# Reshaping a minibinder for 6-phosphogluconolactonase

The starting design is a 70-residue minibinder that rests two of its helices against 6-phosphogluconolactonase from Gammaproteobacteria. Every structure and every effect on binding described here is computed, and none has been measured.

Target sequence: MINQHLYKTKAELYQNVAEFCAQKLTHSLQQHNQASFIVPGGTTPAPVFDLLSKSDLDWSNITIAPSDERWLDSHHASSNEKLIRQTLLIHQASSAQFIGMKSEHKRAKDAQQQCSDRYEQIPTPYDVVMLGMGPDGHFASLFSGSEPIQQALDSHGEKSCIAINATGCKVAGEYTERMSMTLSAFLNSRHIILLFTGEEKLAIFEKAKQINDSSQLPICALIHQNKVPVDLFWAP

Starting binder: MPKYGNKEDWDPDLLALVEAWADPDMDLEDVYEAFGDYLKEKKGPEVEEEFLSALLDYKAERLAERRRRQ

The predicted pose of the binder on its target:
Amino acid sequence: MINQHLYKTKAELYQNVAEFCAQKLTHSLQQHNQASFIVPGGTTPAPVFDLLSKSDLDWSNITIAPSDERWLDSHHASSNEKLIRQTLLIHQASSAQFIGMKSEHKRAKDAQQQCSDRYEQIPTPYDVVMLGMGPDGHFASLFSGSEPIQQALDSHGEKSCIAINATGCKVAGEYTERMSMTLSAFLNSRHIILLFTGEEKLAIFEKAKQINDSSQLPICALIHQNKVPVDLFWAP
Amino acid sequence: MPKYGNKEDWDPDLLALVEAWADPDMDLEDVYEAFGDYLKEKKGPEVEEEFLSALLDYKAERLAERRRRQ
């Protein structure tokens, strides 16, 4: 069951997503004196991160980590770590702890075990997981047709992070070597936020509600599970 | 200035927007409210991602400069 929050404007969307994240993180801080916040890259969440960075949360007890990463130097323009550091880990949120995916290994595949080991240090269940969705129905870096997508979407898998080869996946663009959290890792969370904009992506989401075929639309694996509440935040 | 790529190859209108809006106190919400539709029309997600990266680099550089003056 997906709770849907549909807004008329992007400004309303950004404010309400930021408020929702802050409320859930505050609750976890009150209950457990710590919280974990898994975040994506991309242009859609950046304004939300900017708003959140100014929130009066106990950030020093919050651990922030990416949901996925392009296997690029952390100063590269397309690095999710760079975006997160420049939009979220600023202002009040500059005291948050950060755990990244990119290491000095040349290939993501060679870093996979070390990345999973590092992610075991993040408090679980993850308190808030924010994810986008592409026009092909992918989330994180879990692209239809990528290698090894079937292992990455195994809801009973044991690894937190998996290297993904998205060669041949058009929506992945130029940087097809990825590291991603797995579906089983995302399902070990308290709240999942699905954040995207525009009528095209809403239509893909509605299609994914009608079919249950994660091989065609990976987002189906989130939509049709019932272990973790999912909240969709959308504006045109 | 973008860290990756040649500045001379950039769309000059896009670079001008980056330079105009890279204020240390700038809210990204205001940027996307003002230019959201324009960025979509300029060739989708790759151009939009490059704009955001450049904007954030310029903002960070100007913030560092302000801190050095204090």

On the binder's helix 2, Leu28 nestles against the target's Ala46, Pro47 and Asp50, while Glu29 and Tyr32 lean on its Tyr14. Just before that helix, Asp27 forms a salt bridge with target Lys54, though it also sits near the like-charged Asp50. Helix 4 lays Leu52 and Leu56 across the target's Thr43, Leu83, Gln86 and Thr87, flanked by salt bridges from Glu49 to target Arg70 and from Asp57 to target Lys82.

Each round makes one or more substitutions in the reference, meaning the best design so far, and is judged against it.

1. Is the combination of E48Y, E49D and L56Q likely to enhance affinity, reduce it or leave it alone? Binder Glu48 hydrogen-bonds to target Thr43, Glu49 pairs with Arg70, and Leu56 rests on Gln86 and Thr87. Predicted affinity is sharply reduced, and the variant has no reliable placement on the target. Putting a polar amide where leucine made a greasy contact could be costly, but the three substitutions cannot be separated here.

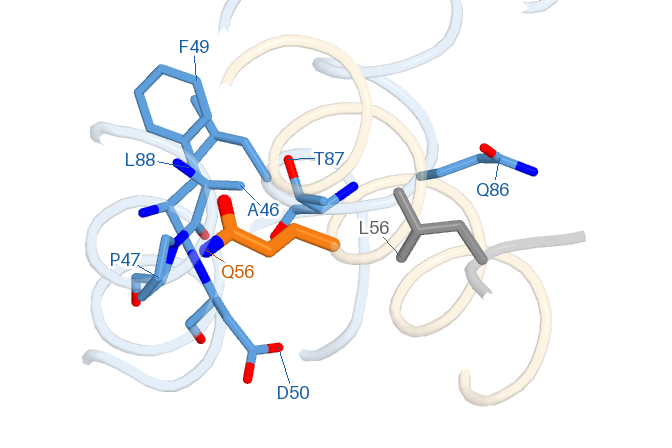
L56Q, laid onto the reference pose near target Ala46, Gln86 and Thr87, with the old side chain in gray, the new one in orange and target residues in blue. Here and below, any dashes link polar atoms that lie close in one sampled model; the text goes by what most predictions agree on, which may be fewer bonds.

2. What happens to affinity with E33K, E48M and L52I? Binder Glu33 grazes target Ala11, Glu48 bonds to Thr43, and Leu52 sits on Thr43 and Leu83. Predicted affinity falls. Lys33 finds no lasting partner, Met48 touches Thr43 without the hydrogen bond, and Ile52 only skims the surface that leucine covered. Binder Tyr32 gains contact with Thr43, while binder Lys40 comes near the like-charged target Lys201. Looser packing at position 52 is one plausible cause among several.

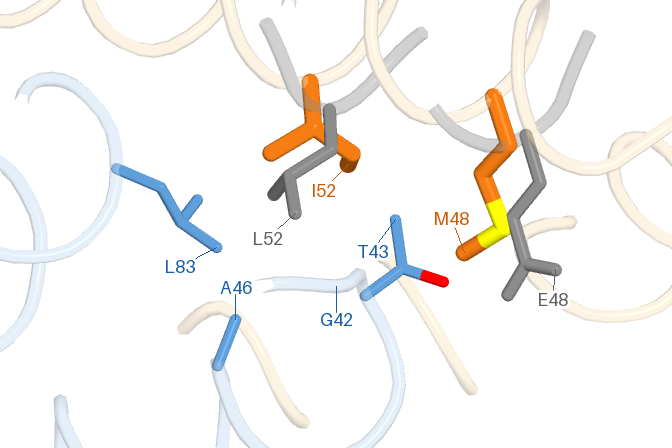
L52I and E48M beside target Gly42, Thr43, Ala46 and Leu83.

3. Suppose a colleague expects K3L, E33F and E49A together to bind more poorly than the reference: does the prediction agree? Binder Lys3 brushes target His75 and Lys82, Glu33 brushes Ala11, and Glu49 pairs with Arg70. Yes, predicted binding is far poorer, with no dependable pose. Alanine cannot make the Arg70 salt bridge, which may matter, although the other two substitutions could share the blame.

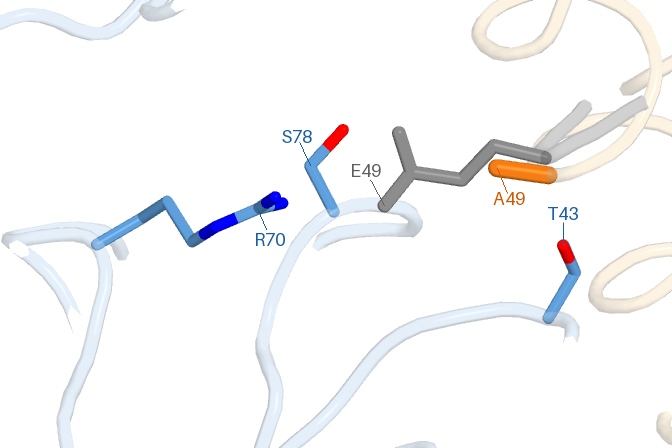
E49A with target Thr43, Arg70 and Ser78.

4. Is binding diminished by E29D? Glu29, on the binder's helix 2, lies against target Tyr14 and hydrogen-bonds to Gln15. Yes, modelled binding is diminished. Asp29 still touches Tyr14 but loses the bond to Gln15, and binder Tyr32 picks up Thr43. Aspartate suits helices less well than glutamate and holds its charge nearer the backbone, either of which might be unwelcome beside this aromatic ring.

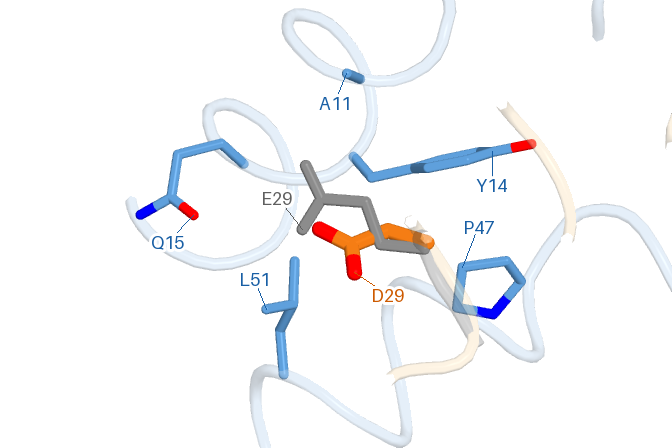
E29D among target Ala11, Tyr14, Gln15 and Pro47.

5. Would L28W strengthen the binder's grip? Leu28 fits against target Ala46, Pro47 and Asp50, and its backbone hydrogen-bonds to Asp50. No, the predicted grip weakens, and the binder's position becomes uncertain. Tryptophan's double ring is probably a poor match for a site so close to the target's helix.

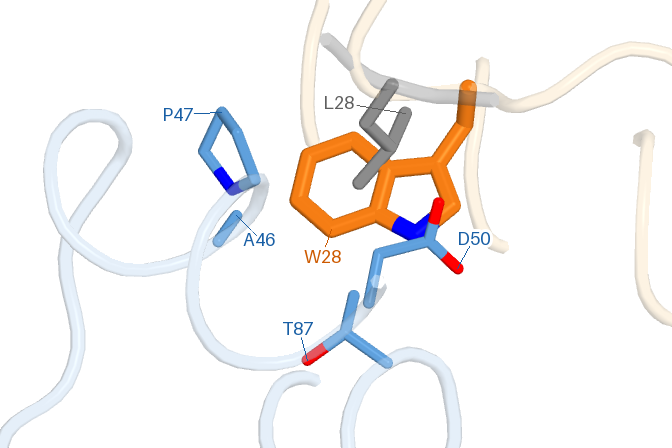
L28W laid onto the reference pose, by target Ala46, Pro47 and Asp50.

6. How should we class S53Q: enhancing, reducing or neutral? Ser53, on the binder's helix 4, makes only glancing contact with target Ala77 and Lys82. It is predicted to reduce affinity, and no convincing pose emerges. Such light contacts do not explain the loss, though there may simply be little room for a longer side chain.

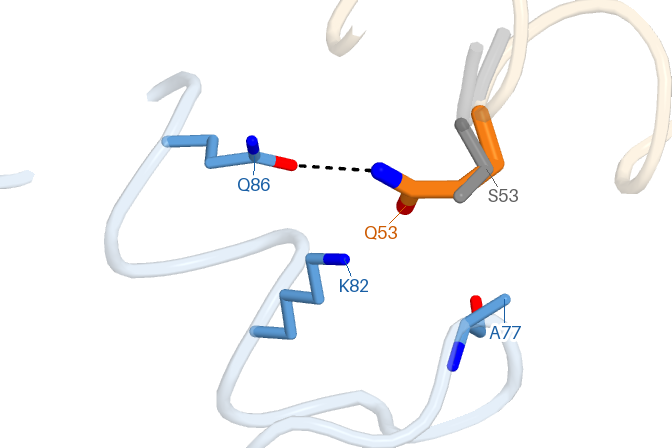
S53Q near target Ala77, Lys82 and Gln86.

7. What does L52R do to affinity? Binder Leu52 covers target Thr43 and Leu83. Predicted affinity drops steeply, and the complex no longer settles into a trustworthy arrangement. Arginine would bring a long, charged side chain onto a largely nonpolar patch, probably giving up its surrounding water with little in return.

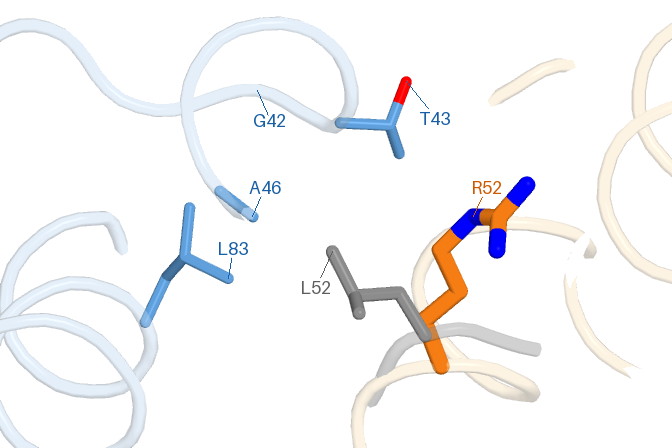
L52R facing target Gly42, Thr43, Ala46 and Leu83.

8. Is it fair to suspect that E49I binds more poorly than the reference? Binder Glu49 holds the salt bridge to target Arg70. Yes, it is predicted to bind more poorly. Ile49 gives up the bridge and touches Gly42. Elsewhere, binder Tyr32, Glu50 and Ser53 gain contacts with target Thr43, Ala77 and Lys82 respectively, while Glu29 lets go of Gln15. The new contacts apparently do not make up for what is lost.

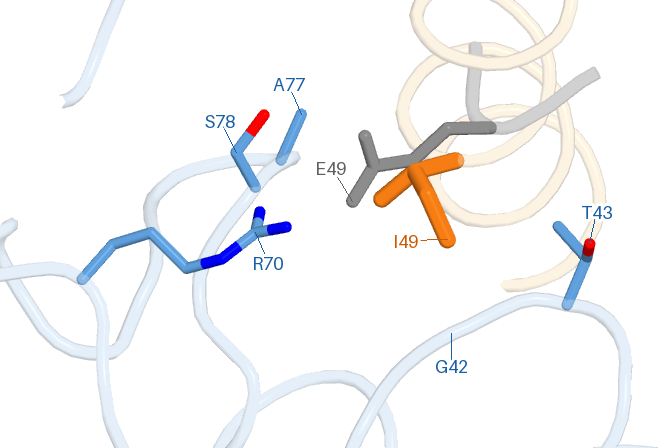
E49I with target Gly42, Thr43, Arg70 and Ser78.

9. Is binding diminished when L28I, D57E and K59R arrive together? Binder Leu28 sits on target Ala46, Pro47 and Asp50, Asp57 engages Lys82 and Gln86, and Lys59 just reaches Asp50. Yes, computed binding is greatly diminished, with no credible pose. Each substitution keeps the chemical class and changes the shape, which suggests that geometry matters in at least one of these places.

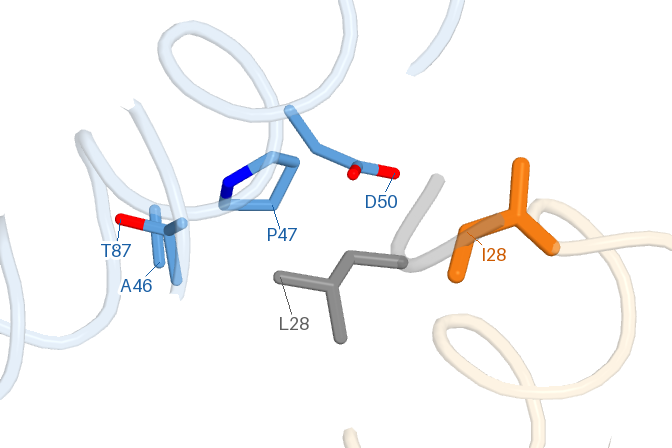
L28I laid onto the reference pose, next to target Ala46, Pro47 and Asp50.

10. Would L28V tighten the hold on the target? This is again the binder leucine that meets target Ala46, Pro47 and Asp50. No, the predicted hold loosens and the pose is unreliable. Valine is shorter than leucine and branches next to the backbone, so it may fill the site poorly. With tryptophan also faring worse, the position seems to favor leucine's particular shape.

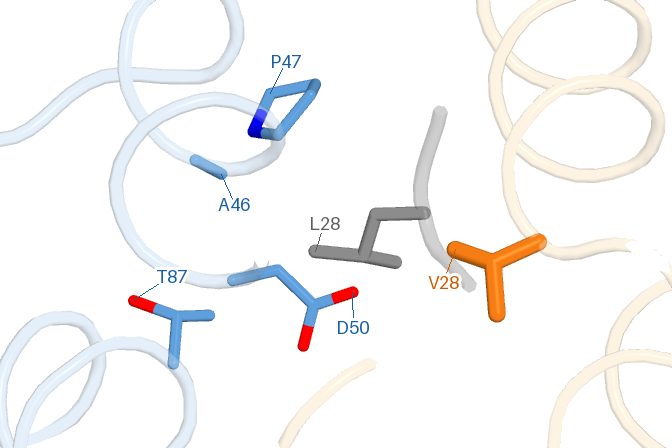
L28V laid onto the reference pose, opposite target Ala46, Pro47 and Asp50.

11. Does E49D count as enhancing, reducing or neutral? It shortens the binder side chain that pairs with target Arg70. The prediction classes it as affinity-reducing. Yet Asp49 keeps the salt bridge and adds contact with Ser78. Binder Tyr32, Glu46 and Ser53 gain contacts with target Thr43, Glu174 and Lys82 respectively, and Glu29 loses Gln15. These contacts do not readily explain the result, but charge alone seems insufficient, and glutamate's reach or its preference for helices may count too.

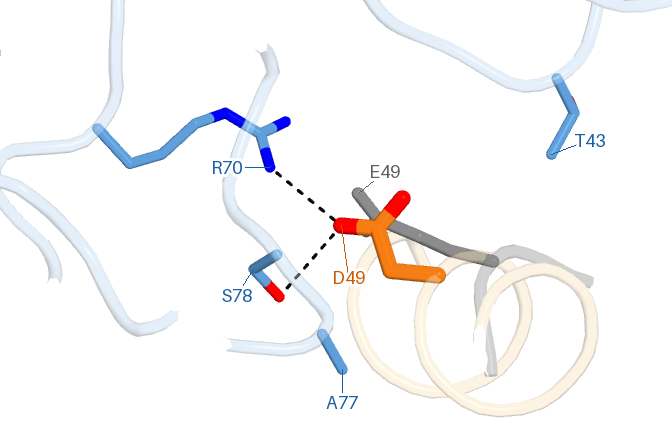
E49D with target Thr43, Arg70, Ala77 and Ser78.

12. Where does affinity go with E29L, E33L and D57E? Binder Glu29 meets target Tyr14 and Gln15, Glu33 skims Ala11, and Asp57 bonds to Lys82 and Gln86. Predicted affinity falls a long way, and the binder cannot be placed with confidence. D57E also featured in the large loss of round 9, which makes it a suspect, but neither round isolates it.

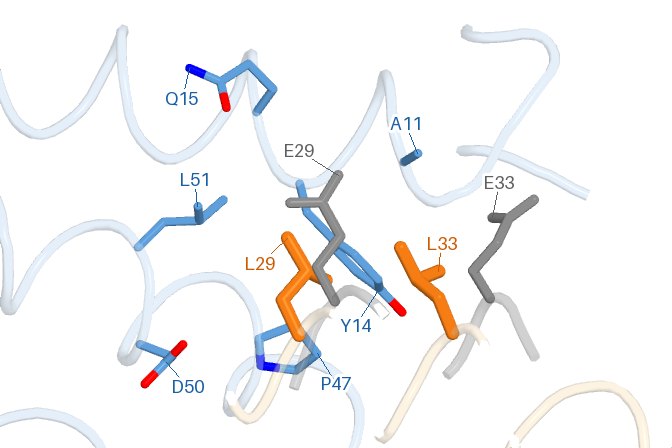
E29L and E33L near target Ala11, Tyr14, Gln15 and Pro47.

13. Would a colleague be right to expect poorer binding from E29A? Binder Glu29 rests on target Tyr14 and hydrogen-bonds to Gln15. No, the variant is predicted to bind more strongly, and it becomes the reference. Ala29 keeps the Tyr14 contact without the hydrogen bond, so that bond looks dispensable. Aspartate lost the same bond and fared worse, suggesting that a small, uncharged, helix-friendly residue is what suits this spot.

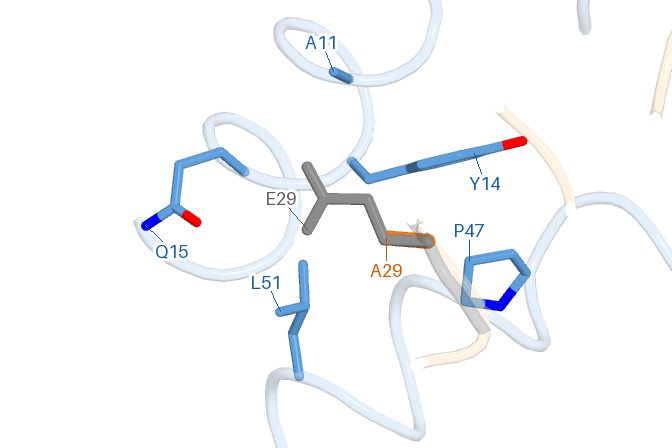
E29A beside target Ala11, Tyr14, Gln15 and Pro47.

14. Is binding diminished by K59R alone, added to the reference that now carries Ala29? Lys59, on the binder's helix 4, only grazes target Asp50. No, predicted binding is enhanced, and Arg59 is carried forward. It forms a salt bridge with Asp50, probably helped by arginine's reach and broad charged tip. Binder Leu63 also gains target Ile90, while Ser53 slips off Ala77. The loss in round 9 therefore more likely came from the substitutions that accompanied K59R.

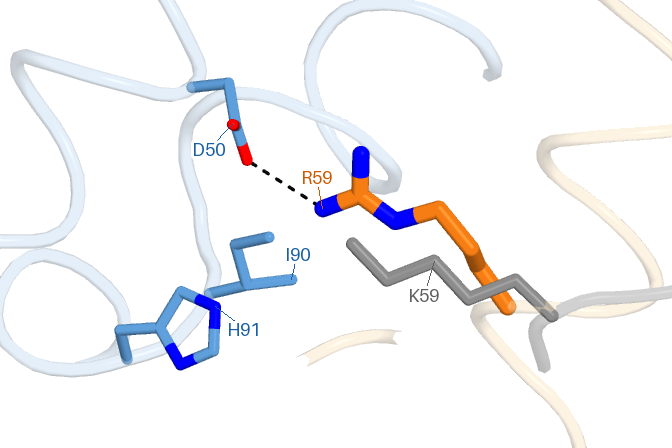
K59R with target Asp50, Ile90 and His91.

15. Would P24E strengthen the grip? Pro24, in a binder loop, lightly touches target His91. No, predicted binding stays roughly where it was, and the reference keeps its proline. Glu24 lies more fully against His91, and binder Trp21 and Glu46 gain hydrogen bonds to target Asp50 and Glu174. However, Leu63 leaves Ile90, and binder Lys40 approaches the like-charged target Lys10. The gains and losses may simply cancel.

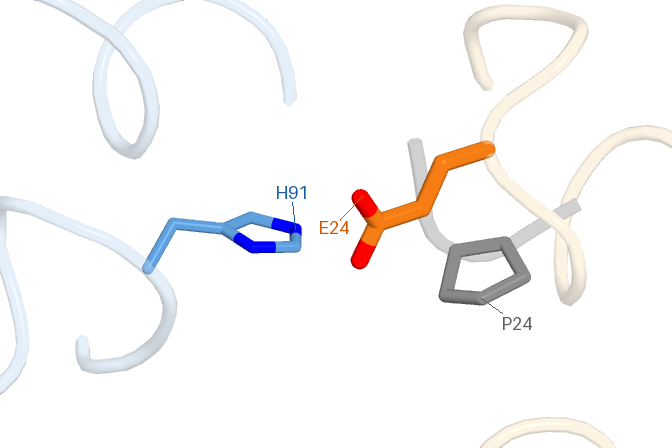
P24E next to target His91, with the old binder laid onto the new pose.

16. Is D57L enhancing, reducing or neutral? Binder Asp57 forms a salt bridge with target Lys82 and a hydrogen bond with Gln86. It is predicted to reduce affinity severely. Leu57 can make neither bond and hardly reaches those residues. Binder Leu56 shifts from Gln86 and Thr87 to Thr43 and Ala46, Leu63 loses Ile90, and Tyr4 meets target Ala77. This rearrangement suggests that Asp57 helps hold helix 4 in position.

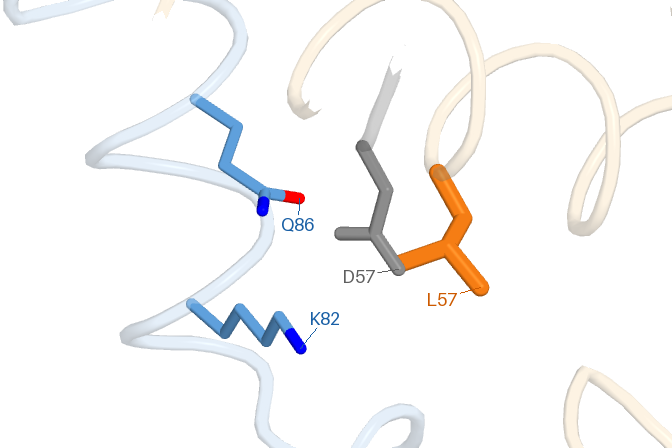
D57L facing target Lys82 and Gln86.

17. What happens to affinity with Y32F, E48F and Y58M? In the current reference, binder Tyr32 touches target Thr43 and Pro47 and hydrogen-bonds to the Thr43 backbone, while Glu48 and Tyr58 have no persistent target contact. Predicted affinity rises, and all three are kept. Phe32 stays on Pro47 but gives up Thr43, Phe48 now lies against Thr43, and Met58 remains without a regular partner. Nonpolar rings may suit this proline and threonine surface, though no single substitution can be given the credit.

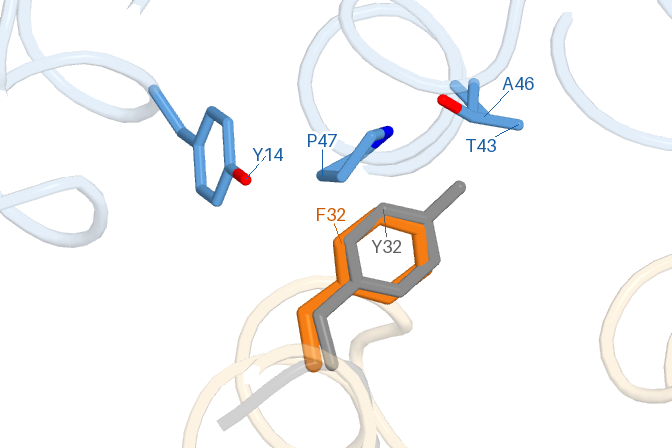
Y32F among target Tyr14, Thr43, Ala46 and Pro47.

The design from round 17 is the best overall, carrying E29A, Y32F, E48F, Y58M and K59R. It is predicted to bind far better than the starting design, and its interface is modelled with confidence.

Final binder: MPKYGNKEDWDPDLLALVEAWADPDMDLADVFEAFGDYLKEKKGPEVFEEFLSALLDMRAERLAERRRRQ

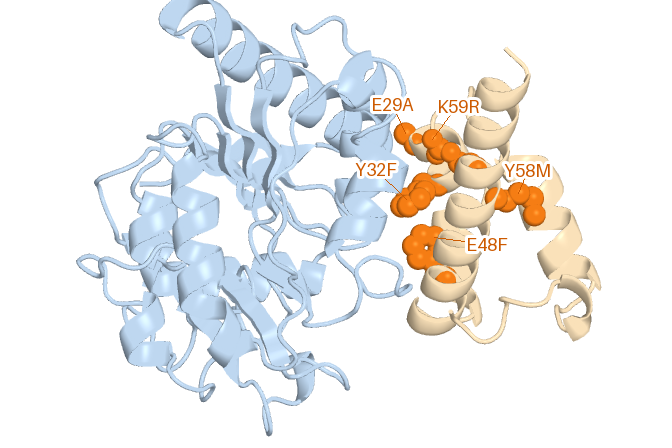
The final complex, with the target in pale blue, the binder in pale orange and the side chains that differ from the start as orange spheres.

What, then, does this target want? The predictions favor well-fitted nonpolar side chains across its Thr43, Ala46 and Pro47 surface. Binder positions 28 and 52 do best with leucine, and phenylalanines at 32 and 48 belong to the best design, although they were only tried as part of a group. Alanine at 29 suits target Tyr14. Leu56 against Gln86 and Thr87, and Leu63 against Ile90, extend the packing, though neither was varied alone.

Around that surface, the predictions favor charges of the right sign and length: Asp57 for target Lys82 and Gln86, and Arg59 for Asp50, alongside the untested pairing of Asp27 with Lys54. Glutamate remains the preferred residue at 49, even though its bridge to Arg70 is not among the final design's contacts. The predictions argue against tryptophan or valine at 28, aspartate at 29, isoleucine or aspartate at 49, arginine at 52, glutamine at 53 and, strongly, leucine in place of the acid at 57.